This site on an Actinomycetes antibiotic biosynthesis monooxygenase asks a nanobody to match several kinds of chemistry at once. A helix mixes acidic side chains with small, greasy ones, and a short loop leads from it to a strand with backbone groups available for hydrogen bonding. All structures and outcomes here are computed, with each mutation's effect inferred from a predicted interface and never measured.

The target sequence is: MTHAGLWTVLEHRVEGDDAQRALIDALAVVHERWLPRFPGYHSTQFLASPDGRRVLSIVRWTSEADLASFEASGDHQAVMADVEAALATVPGLLDANLSRFHPVRQVQALTDPTRP

The starting nanobody, numbered sequentially along its chain, is: QVQLVESGGGLVQAGGSLRLSCAASGSTGGFTSMGWYRQAPGKQRELVAVIVRGGILIYADSVEGRSTISSDNAKNTVYLQLSSLKPEDTAVYYCNARQYNYDGDRPLQAYWGQGTQVTVSS

Co-folded model of the target and the binder:
Amino acid sequence: MTHAGLWTVLEHRVEGDDAQRALIDALAVVHERWLPRFPGYHSTQFLASPDGRRVLSIVRWTSEADLASFEASGDHQAVMADVEAALATVPGLLDANLSRFHPVRQVQALTDPTRP
Amino acid sequence: QVQLVESGGGLVQAGGSLRLSCAASGSTGGFTSMGWYRQAPGKQRELVAVIVRGGILIYADSVEGRSTISSDNAKNTVYLQLSSLKPEDTAVYYCNARQYNYDGDRPLQAYWGQGTQVTVSS
């Protein structure tokens, strides 16, 4: 349990569907360009709320130390500048919240979900 | 409190030029980007030009080659030079500034000016 990874959850609020789609597309390009090359990066998931008003960007790192190494890397400022450049193309971006979590437990579907 | 004040708009003939200015005042020391967006009647607000931290310049395709954005960071002021103006450049031009800080729970603060009208006559 003390070896759980670290997930960053960045929630963006946007004005509506067009901004939501534009934001996800813009951020995905930046994540694909940079993040897979960093040790400990696992994945990014972008989630769109059904009401068109929110986007979650969930980045999974294998450890807190790997995230810290990324934040201390010589490329970190360039990555963040690219993120901000992408966000600038979305005038409908309203605000953001950042949270951090350790993944602790996952429950999986069974191969036969109809059985109790 | 942050305030953004645009100036330099007006009426100009097609082919002409304008220089827009946006001065920020108040608690302005943390901006990581400043720039210009525009909105024509009945259209969505769109990017025109923005300076992002590290000196990255972003231009919309519609104004690339006809515009130059620059800043005076000591004055928290951004300038947009538009040349070879076209009737389709007619819009309200809004200054925007953003501050990103990923150390805390609220990584984004954004500020808008009131806008300045640019009208390009044919």
């Amino acid at each position: 349990m003390t070896h759980a990874g670290l997930w960053t959850v960045l929630e963006h609020r946007v004005e509506g569907d067009d901004a939501q789609r534009a934001l996800i597309d813009a951020l995905a390009v930046v994540h694909e360009r940079w993040l897979p090359r960093f040790p400990g990066y696992h994945s990014t998931q972008f989630l769109a709320s059904p009401d068109g008003r929110r986007v979650l960007s969930i980045v999974r790192w294998t450890s807190e130390a790997d995230l810290a190494s990324f934040e201390a890397s010589g490329d970190h400022q360039a990555v963040m500048a690219d993120v901000e450049a992408a966000l600038a193309t979305v005038p409908g971006l309203l605000d953001a919240n950042l949270s951090r979590f350790h993944p602790v437990r996952q429950v999986q579907a069974l191969t036969d979900p109809t059985r109790p | 409190q942050v305030q953004l004040v645009e100036s330099g708009g007006g009426l100009v003939q097609a082919g002409g030029s304008l220089r827009l200015s946006c001065a920020a005042s108040g608690s302005t020391g943390g901006f990581t980007s400043m720039g210009w967006y525009r909105q024509a009647p009945g259209k969505q607000r769109e990017l025109v030009a923005v300076i992002v931290r590290g000196g990255i310049l972003i231009y919309a395709d519609s104004v690339e080659g006809r515009s130059t954005i620059s800043s005076d960071n000591a004055k928290n002021t951004v300038y947009l030079q538009l040349s070879s103006l076209k009737p389709e450049d007619t819009a309200v031009y809004y200054c925007n500034a953003r501050q990103y800080n990923y150390d805390g729970d609220r990584p984004l603060q954004a500020y808008w000016g009131q806008g300045t009208q640019v009208t390009v006559s044919s």

The nanobody's CDR2 lies against the helix, CDR3 reaches from helix to strand, and framework Tyr37 and Arg45 meet the target's Pro91. Mutations are always in the binder, and each design is compared with the template, the best design so far.

The first design changes Val50 to Thr and Arg53 to Phe. Val50 rests on the target's Ala88, while Arg53 contacts Ala81, hydrogen-bonds to Gln77 and forms a salt bridge with Glu84. The pair ranks far worse, with no reliable placement of the binder. Losing the charge partner for Glu84 could be responsible, as could putting a hydroxyl against alanine.

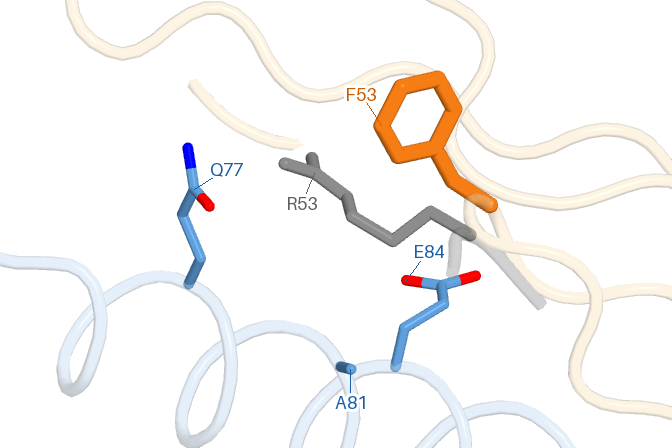
Arg53 to Phe near the target's Gln77, Ala81 and Glu84, with the old side chain gray, the new one orange and target residues blue. Only one of the repeated predictions is pictured each time, with dashes for its possible hydrogen bonds; some don't hold up in repeat predictions, and the text doesn't count them.

Tyr100 to Phe and Tyr102 to Val alter CDR3 residues that lie against the target's Glu84 and Leu87, and Met80, respectively. This design also ranks far worse, and its docking is uncertain. Both hydroxyls and one ring are gone, probably leaving the helix less well covered.

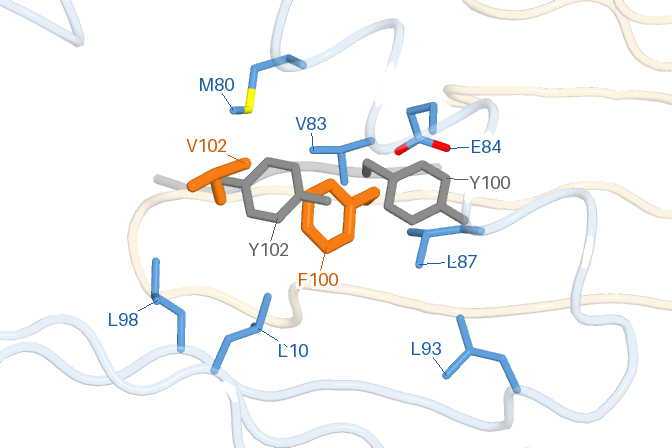
Tyr100 to Phe and Tyr102 to Val, with target residues including Met80, Glu84 and Leu87.

Ser33 to Gln changes a CDR1 residue with no consistent contact, and Ile56 to Arg replaces one touching the target's Ala81. The result ranks better and becomes the template. Gln33 only brushes Glu84 and Ala88, and Arg56 brushes Asp82 and Ala85. Elsewhere, the binder's Tyr102 gains a hydrogen bond to Glu84 and its Pro107 reaches Leu10, while Val52 leaves the helix. Positive charge may suit this acidic surface, but neither mutation can be credited alone.

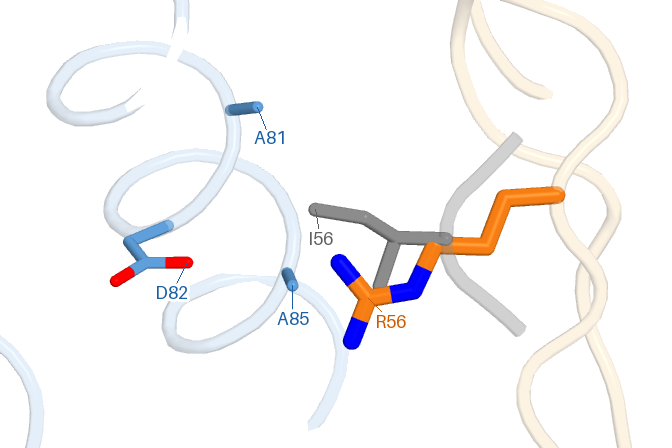
Ile56 to Arg beside the target's Ala81, Asp82 and Ala85.

Next come Tyr102 to Val and Leu108 to Tyr. Tyr102 now engages the target's Met80 and Glu84, and Leu108 lies against Leu93 and Asp95, its backbone bonded to Ala96. The ranking is far worse. Val102 keeps Met80 but cannot bond to Glu84. Tyr108 touches more of the strand, yet the binder's Asp105 loses its backbone bond to Leu98, suggesting that the added bulk may displace CDR3.

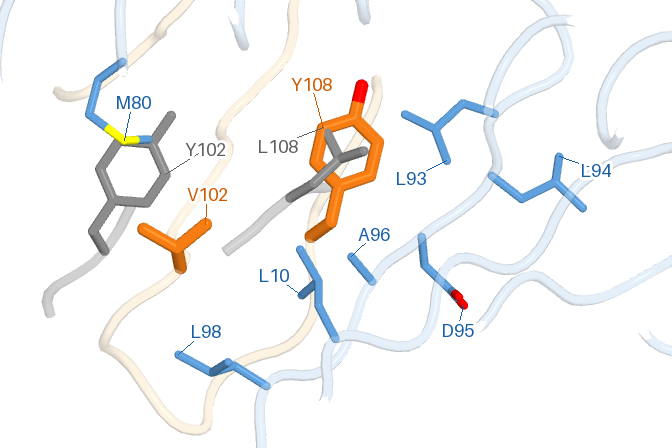
Leu108 to Tyr and Tyr102 to Val, with the target's Met80 and Leu93 through Ala96 among the residues drawn.

Tyr102 to Gln replaces the same ring, alongside Gly104 to Pro at a position grazing the target's Leu98. Together they rank far worse. Pro104 still grazes Leu98, but Gln102 holds neither Met80 nor Glu84. A polar tip alone seems a poor substitute for tyrosine, though proline may also strain the loop.

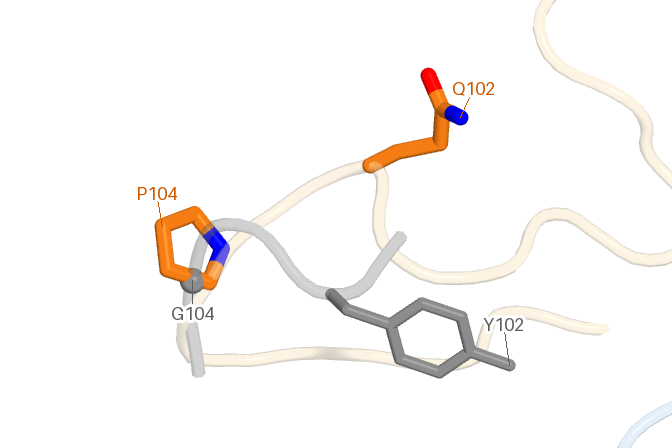
Tyr102 to Gln and Gly104 to Pro, with the old binder laid onto the new pose and no target residue close enough to draw.

Arg56 to Met and Arg106 to Leu change residues lightly touching the target's Asp82 and Ala85, and Ala96 and Asn97, respectively. This ranks far worse. Both replacements remain peripheral, and the binder's Ala110 loses a backbone bond to Leu94. Removing positive charge near an acidic target may matter, but the direct contacts explain little.

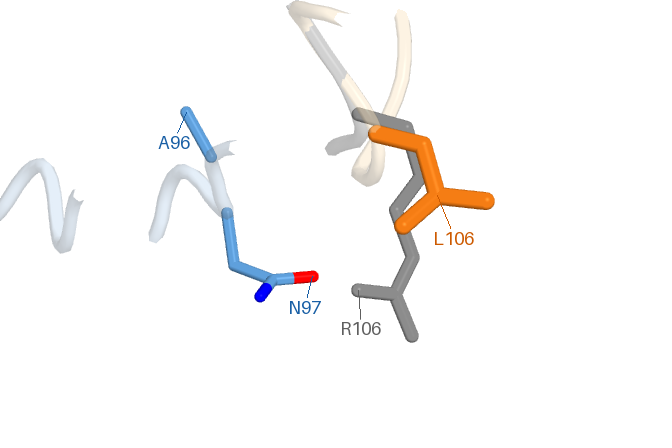
Arg106 to Leu beside the target's Ala96 and Asn97.

Arg56 to Asn, at the helix's margin, is paired with Leu108 to Val on the strand. Again the design ranks far worse. Asn56 makes no lasting contact, and although Val108 touches the target's Leu93, Asp95 and Ala96, backbone bonds to Ala96 and Leu94 disappear, as does Tyr102's bond to Glu84. Valine's shorter, branched side chain may seat the loop poorly.

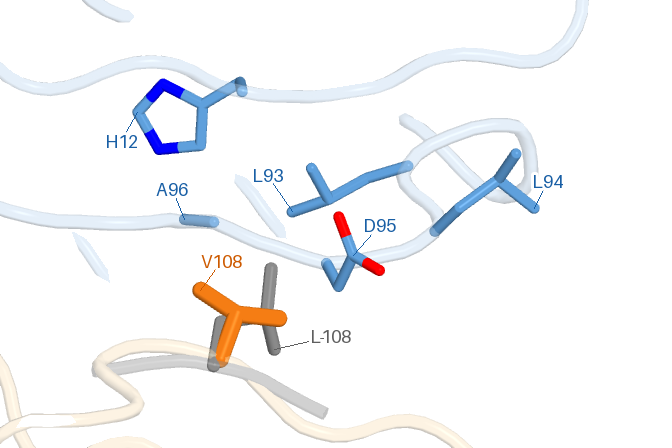
Leu108 to Val near the target's His12 and Leu93 through Ala96.

Arg56 to His varies that marginal position again, while Tyr100 to Pro removes a ring lying against the target's Glu84 and Leu87. The combination ranks far worse. Neither new residue holds the target, and the binder's Tyr102 lets go of Met80 and Glu84. Proline plausibly bends this stretch of CDR3 away from the helix.

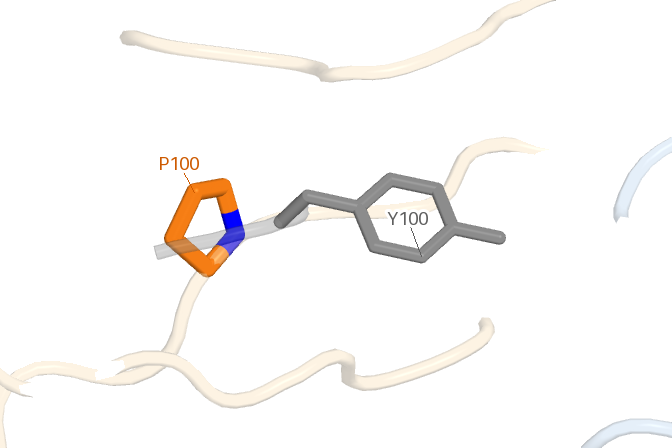
Tyr100 to Pro, with the old binder laid onto the new pose and no target residue close enough to draw.

Arg53 to Ile and Ile58 to Leu change the partners of the target's Glu84 and Ala85. They rank far worse than the template. Leu58 keeps Ala85, whereas Ile53 offers Glu84 only a nonpolar surface. The binder's Thr32 picks up a hydrogen bond to Glu84, but CDR3 loses its backbone bond to Leu98. The missing salt bridge is a likely cause.

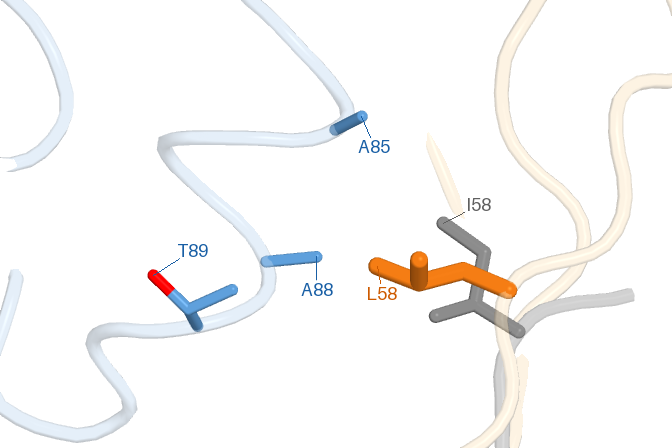
Ile58 to Leu beside the target's Ala85, Ala88 and Thr89.

Gly104 to Ser, by the target's Leu98, comes with Leu108 to Glu, by Leu93 and Asp95. The design ranks far worse, and the binder shifts. Ser104 stays peripheral, while Glu108 keeps Ala96 but abandons Leu93 and Asp95. The binder's Arg98 trades its backbone partners Leu87 and Val90 for Leu93. A carboxylate probably fits badly between a leucine and another acid.

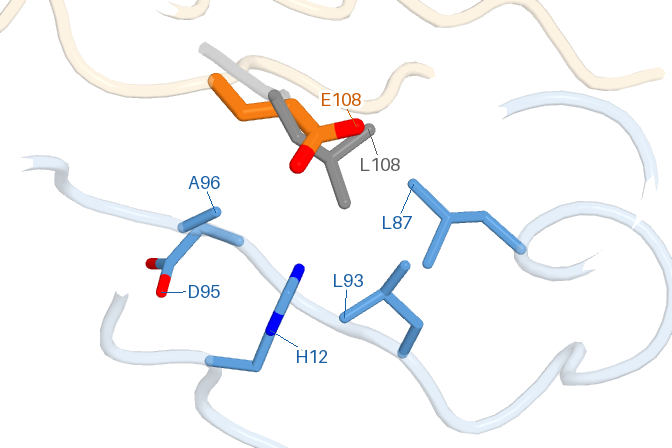
Leu108 to Glu, with target residues including Leu93, Asp95 and Ala96.

Tyr102 to Pro replaces the partner of the target's Met80 and Glu84, and Asp105 to Ser changes a residue whose backbone bonds to Leu98. This pair ranks far worse. Pro102 is out of contact, and Ser105 merely skims Asn97. CDR3 apparently loosens on both helix and strand.

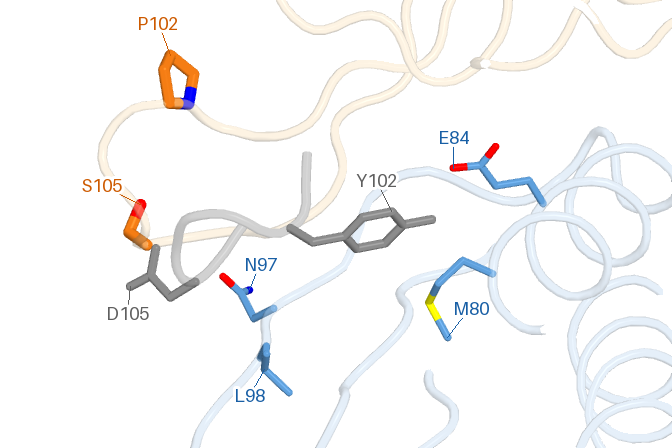
Asp105 to Ser and Tyr102 to Pro, with the target's Met80, Glu84, Asn97 and Leu98.

Val52 to Leu lengthens a side chain now out of contact, and Pro107 to Val replaces one touching the target's Leu10, Ala96 and Asn97. The design ranks better and takes over as template. Leu52 reaches Ala85, and framework Leu47 meets Ala88. Val107 keeps Leu10 and Ala96 and adds a backbone hydrogen bond to Ala96, plausibly through the amide hydrogen that proline lacks. Either mutation, or both, could account for the gain.

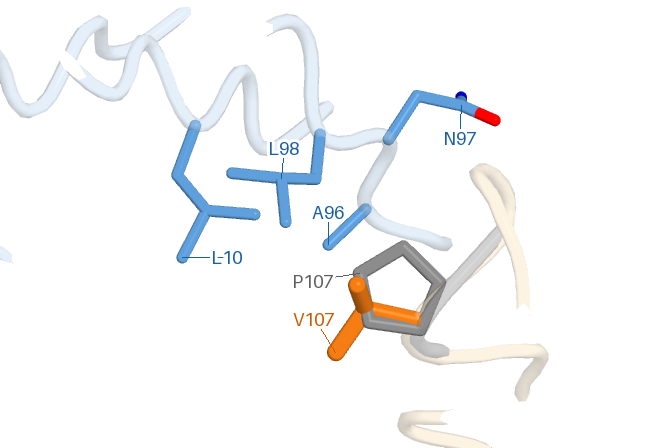
Pro107 to Val beside the target's Leu10, Ala96, Asn97 and Leu98.

Thr28 to Ile, away from the interface, accompanies Asp105 to Lys, at the backbone link to the target's Leu98. The result ranks worse. Ile28 touches nothing consistently, and Lys105 loses the link and only skims Asn97. The binder's Leu47, Ile58 and Tyr100 also lose helix contacts, suggesting a wider change in seating.

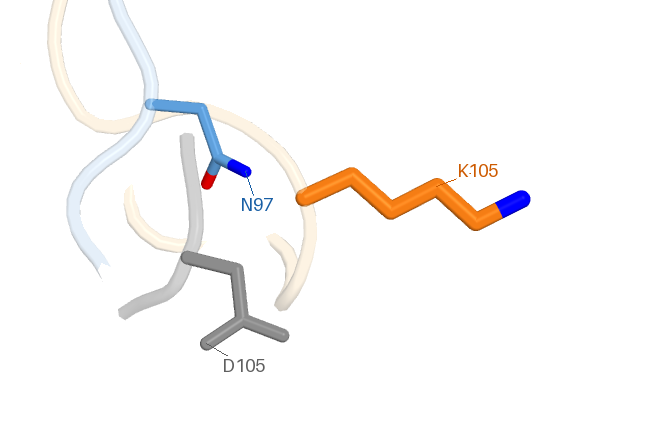
Asp105 to Lys near the target's Asn97, with the old binder laid onto the new pose.

Gly55 to Asp changes another noncontacting residue, and Ala110 to Val changes one that touches the target's Leu94 and bonds to its backbone. The ranking is about the same, so the template stays. Asp55 remains clear of the target, and Val110 keeps the contact without the bond. A new salt bridge from the binder's Arg56 to Asp82 may compensate.

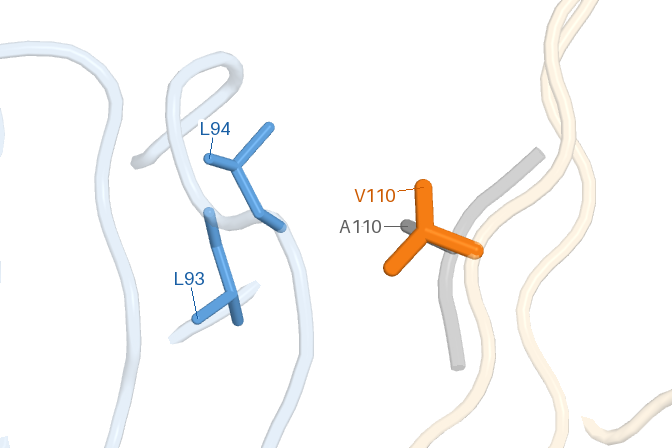
Ala110 to Val beside the target's Leu93 and Leu94.

Ile58 to Met, against the target's Ala85, is combined with Asp105 to Lys, opposite Leu98. This ranks roughly level with the template. Met58 still covers Ala85, and this time Lys105 preserves the backbone bond. The earlier decline therefore seems not to come from lysine alone.

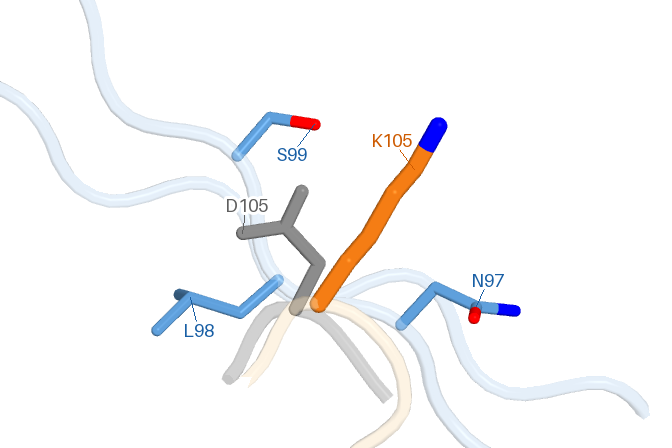
Asp105 to Lys beside the target's Asn97, Leu98 and Ser99.

Arg98 to Lys alters a residue that touches the target's Leu93 and bonds to the backbone of Leu87 and Val90, while Tyr100 to Leu alters one resting on Glu84. The ranking hardly moves. Lys98 loses those bonds, but Leu100 keeps Glu84. New polar links, from the binder's Gln33 to Glu84, Arg45 to Glu15 and Arg106 to Asn97, may offset the loss.

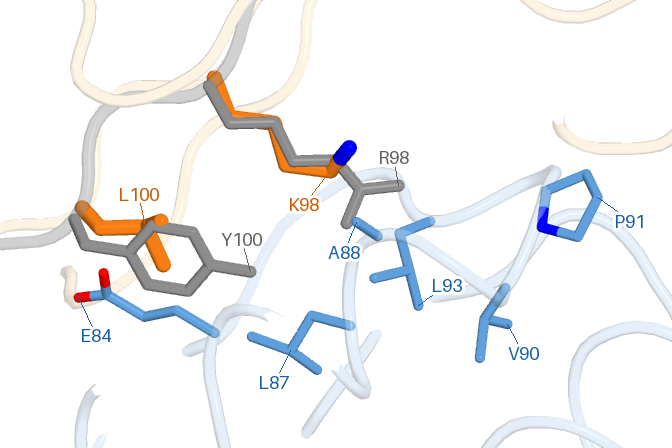
Arg98 to Lys and Tyr100 to Leu, with target residues including Glu84, Leu87, Val90 and Leu93.

Arg56 to His and Gln109 to Val change residues at the fringe, near the target's Asp82 and Ala85, and Leu94 and Asp95, respectively. The design ranks about the same. His56 drops out of contact, and Val109 stays at the edge. Arg56 thus seems dispensable in this template, which points toward Pro100 as the trouble in the earlier histidine design.

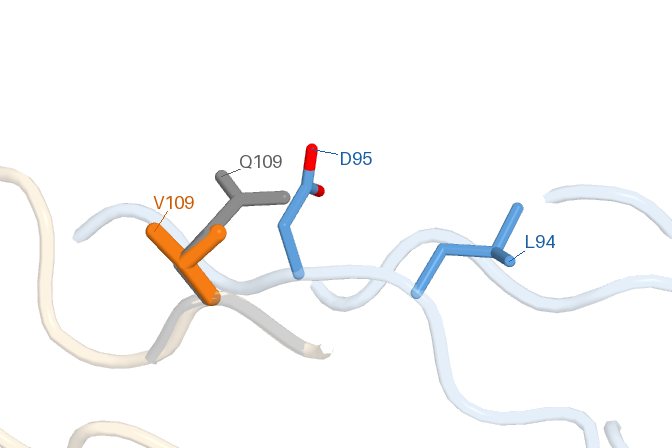
Gln109 to Val beside the target's Leu94 and Asp95.

Thr32 to Ala and Gln109 to Thr change residues that graze the target's Glu84, and Leu94 and Asp95. They leave the ranking essentially unchanged. Both replacements remain marginal, and small gains and losses along the helix appear to cancel.

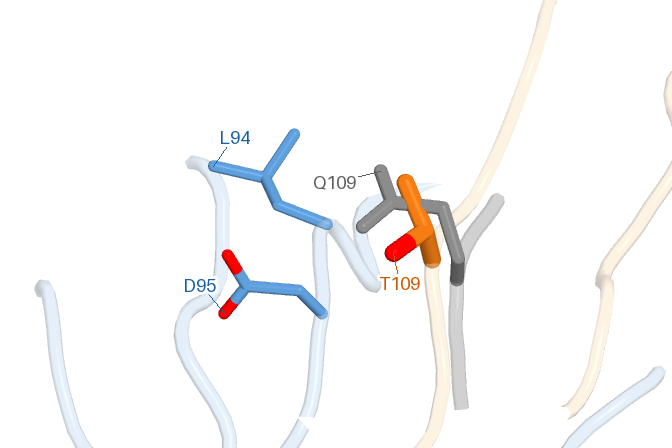
Gln109 to Thr beside the target's Leu94 and Asp95.

The best design overall carries Ser33 to Gln, Val52 to Leu, Ile56 to Arg and Pro107 to Val. It ranks far better than the start, and its interface is predicted with confidence.

Its sequence is: QVQLVESGGGLVQAGGSLRLSCAASGSTGGFTQMGWYRQAPGKQRELVAVILRGGRLIYADSVEGRSTISSDNAKNTVYLQLSSLKPEDTAVYYCNARQYNYDGDRVLQAYWGQGTQVTVSS

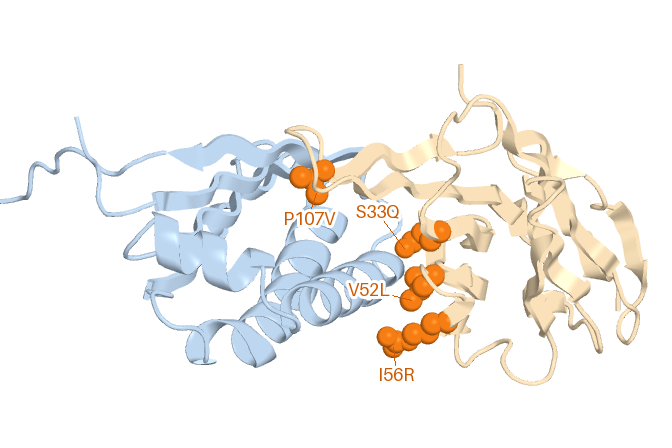
The final complex, with the target pale blue, the binder pale orange and side chains that differ from the start as orange spheres.

The predictions favor a binder that grips helix and strand together, though paired mutations make individual assignments tentative. On the helix, they favor Arg53 to balance the target's Glu84, Tyr102 to span Met80 and Glu84, and aliphatic side chains at 52 and 58 over Ala85. Along the strand, they favor Val107 against Leu10 and Ala96, Leu108 against Leu93, and a CDR3 backbone free to bond with Leu94, Ala96 and Leu98. Framework Tyr37, Arg45 and Trp112 surround the target's Pro91, and Gln44 bonds to Asp18, but none of these was varied.

Binder positions 32, 55 and 109 look tolerant, and Lys98 with Leu100 is accepted. The changes to avoid are those seen only in designs ranking far worse, chiefly a nonpolar residue at 53, proline at 100, loss of tyrosine at 102, and a smaller, bulkier or acidic replacement for Leu108.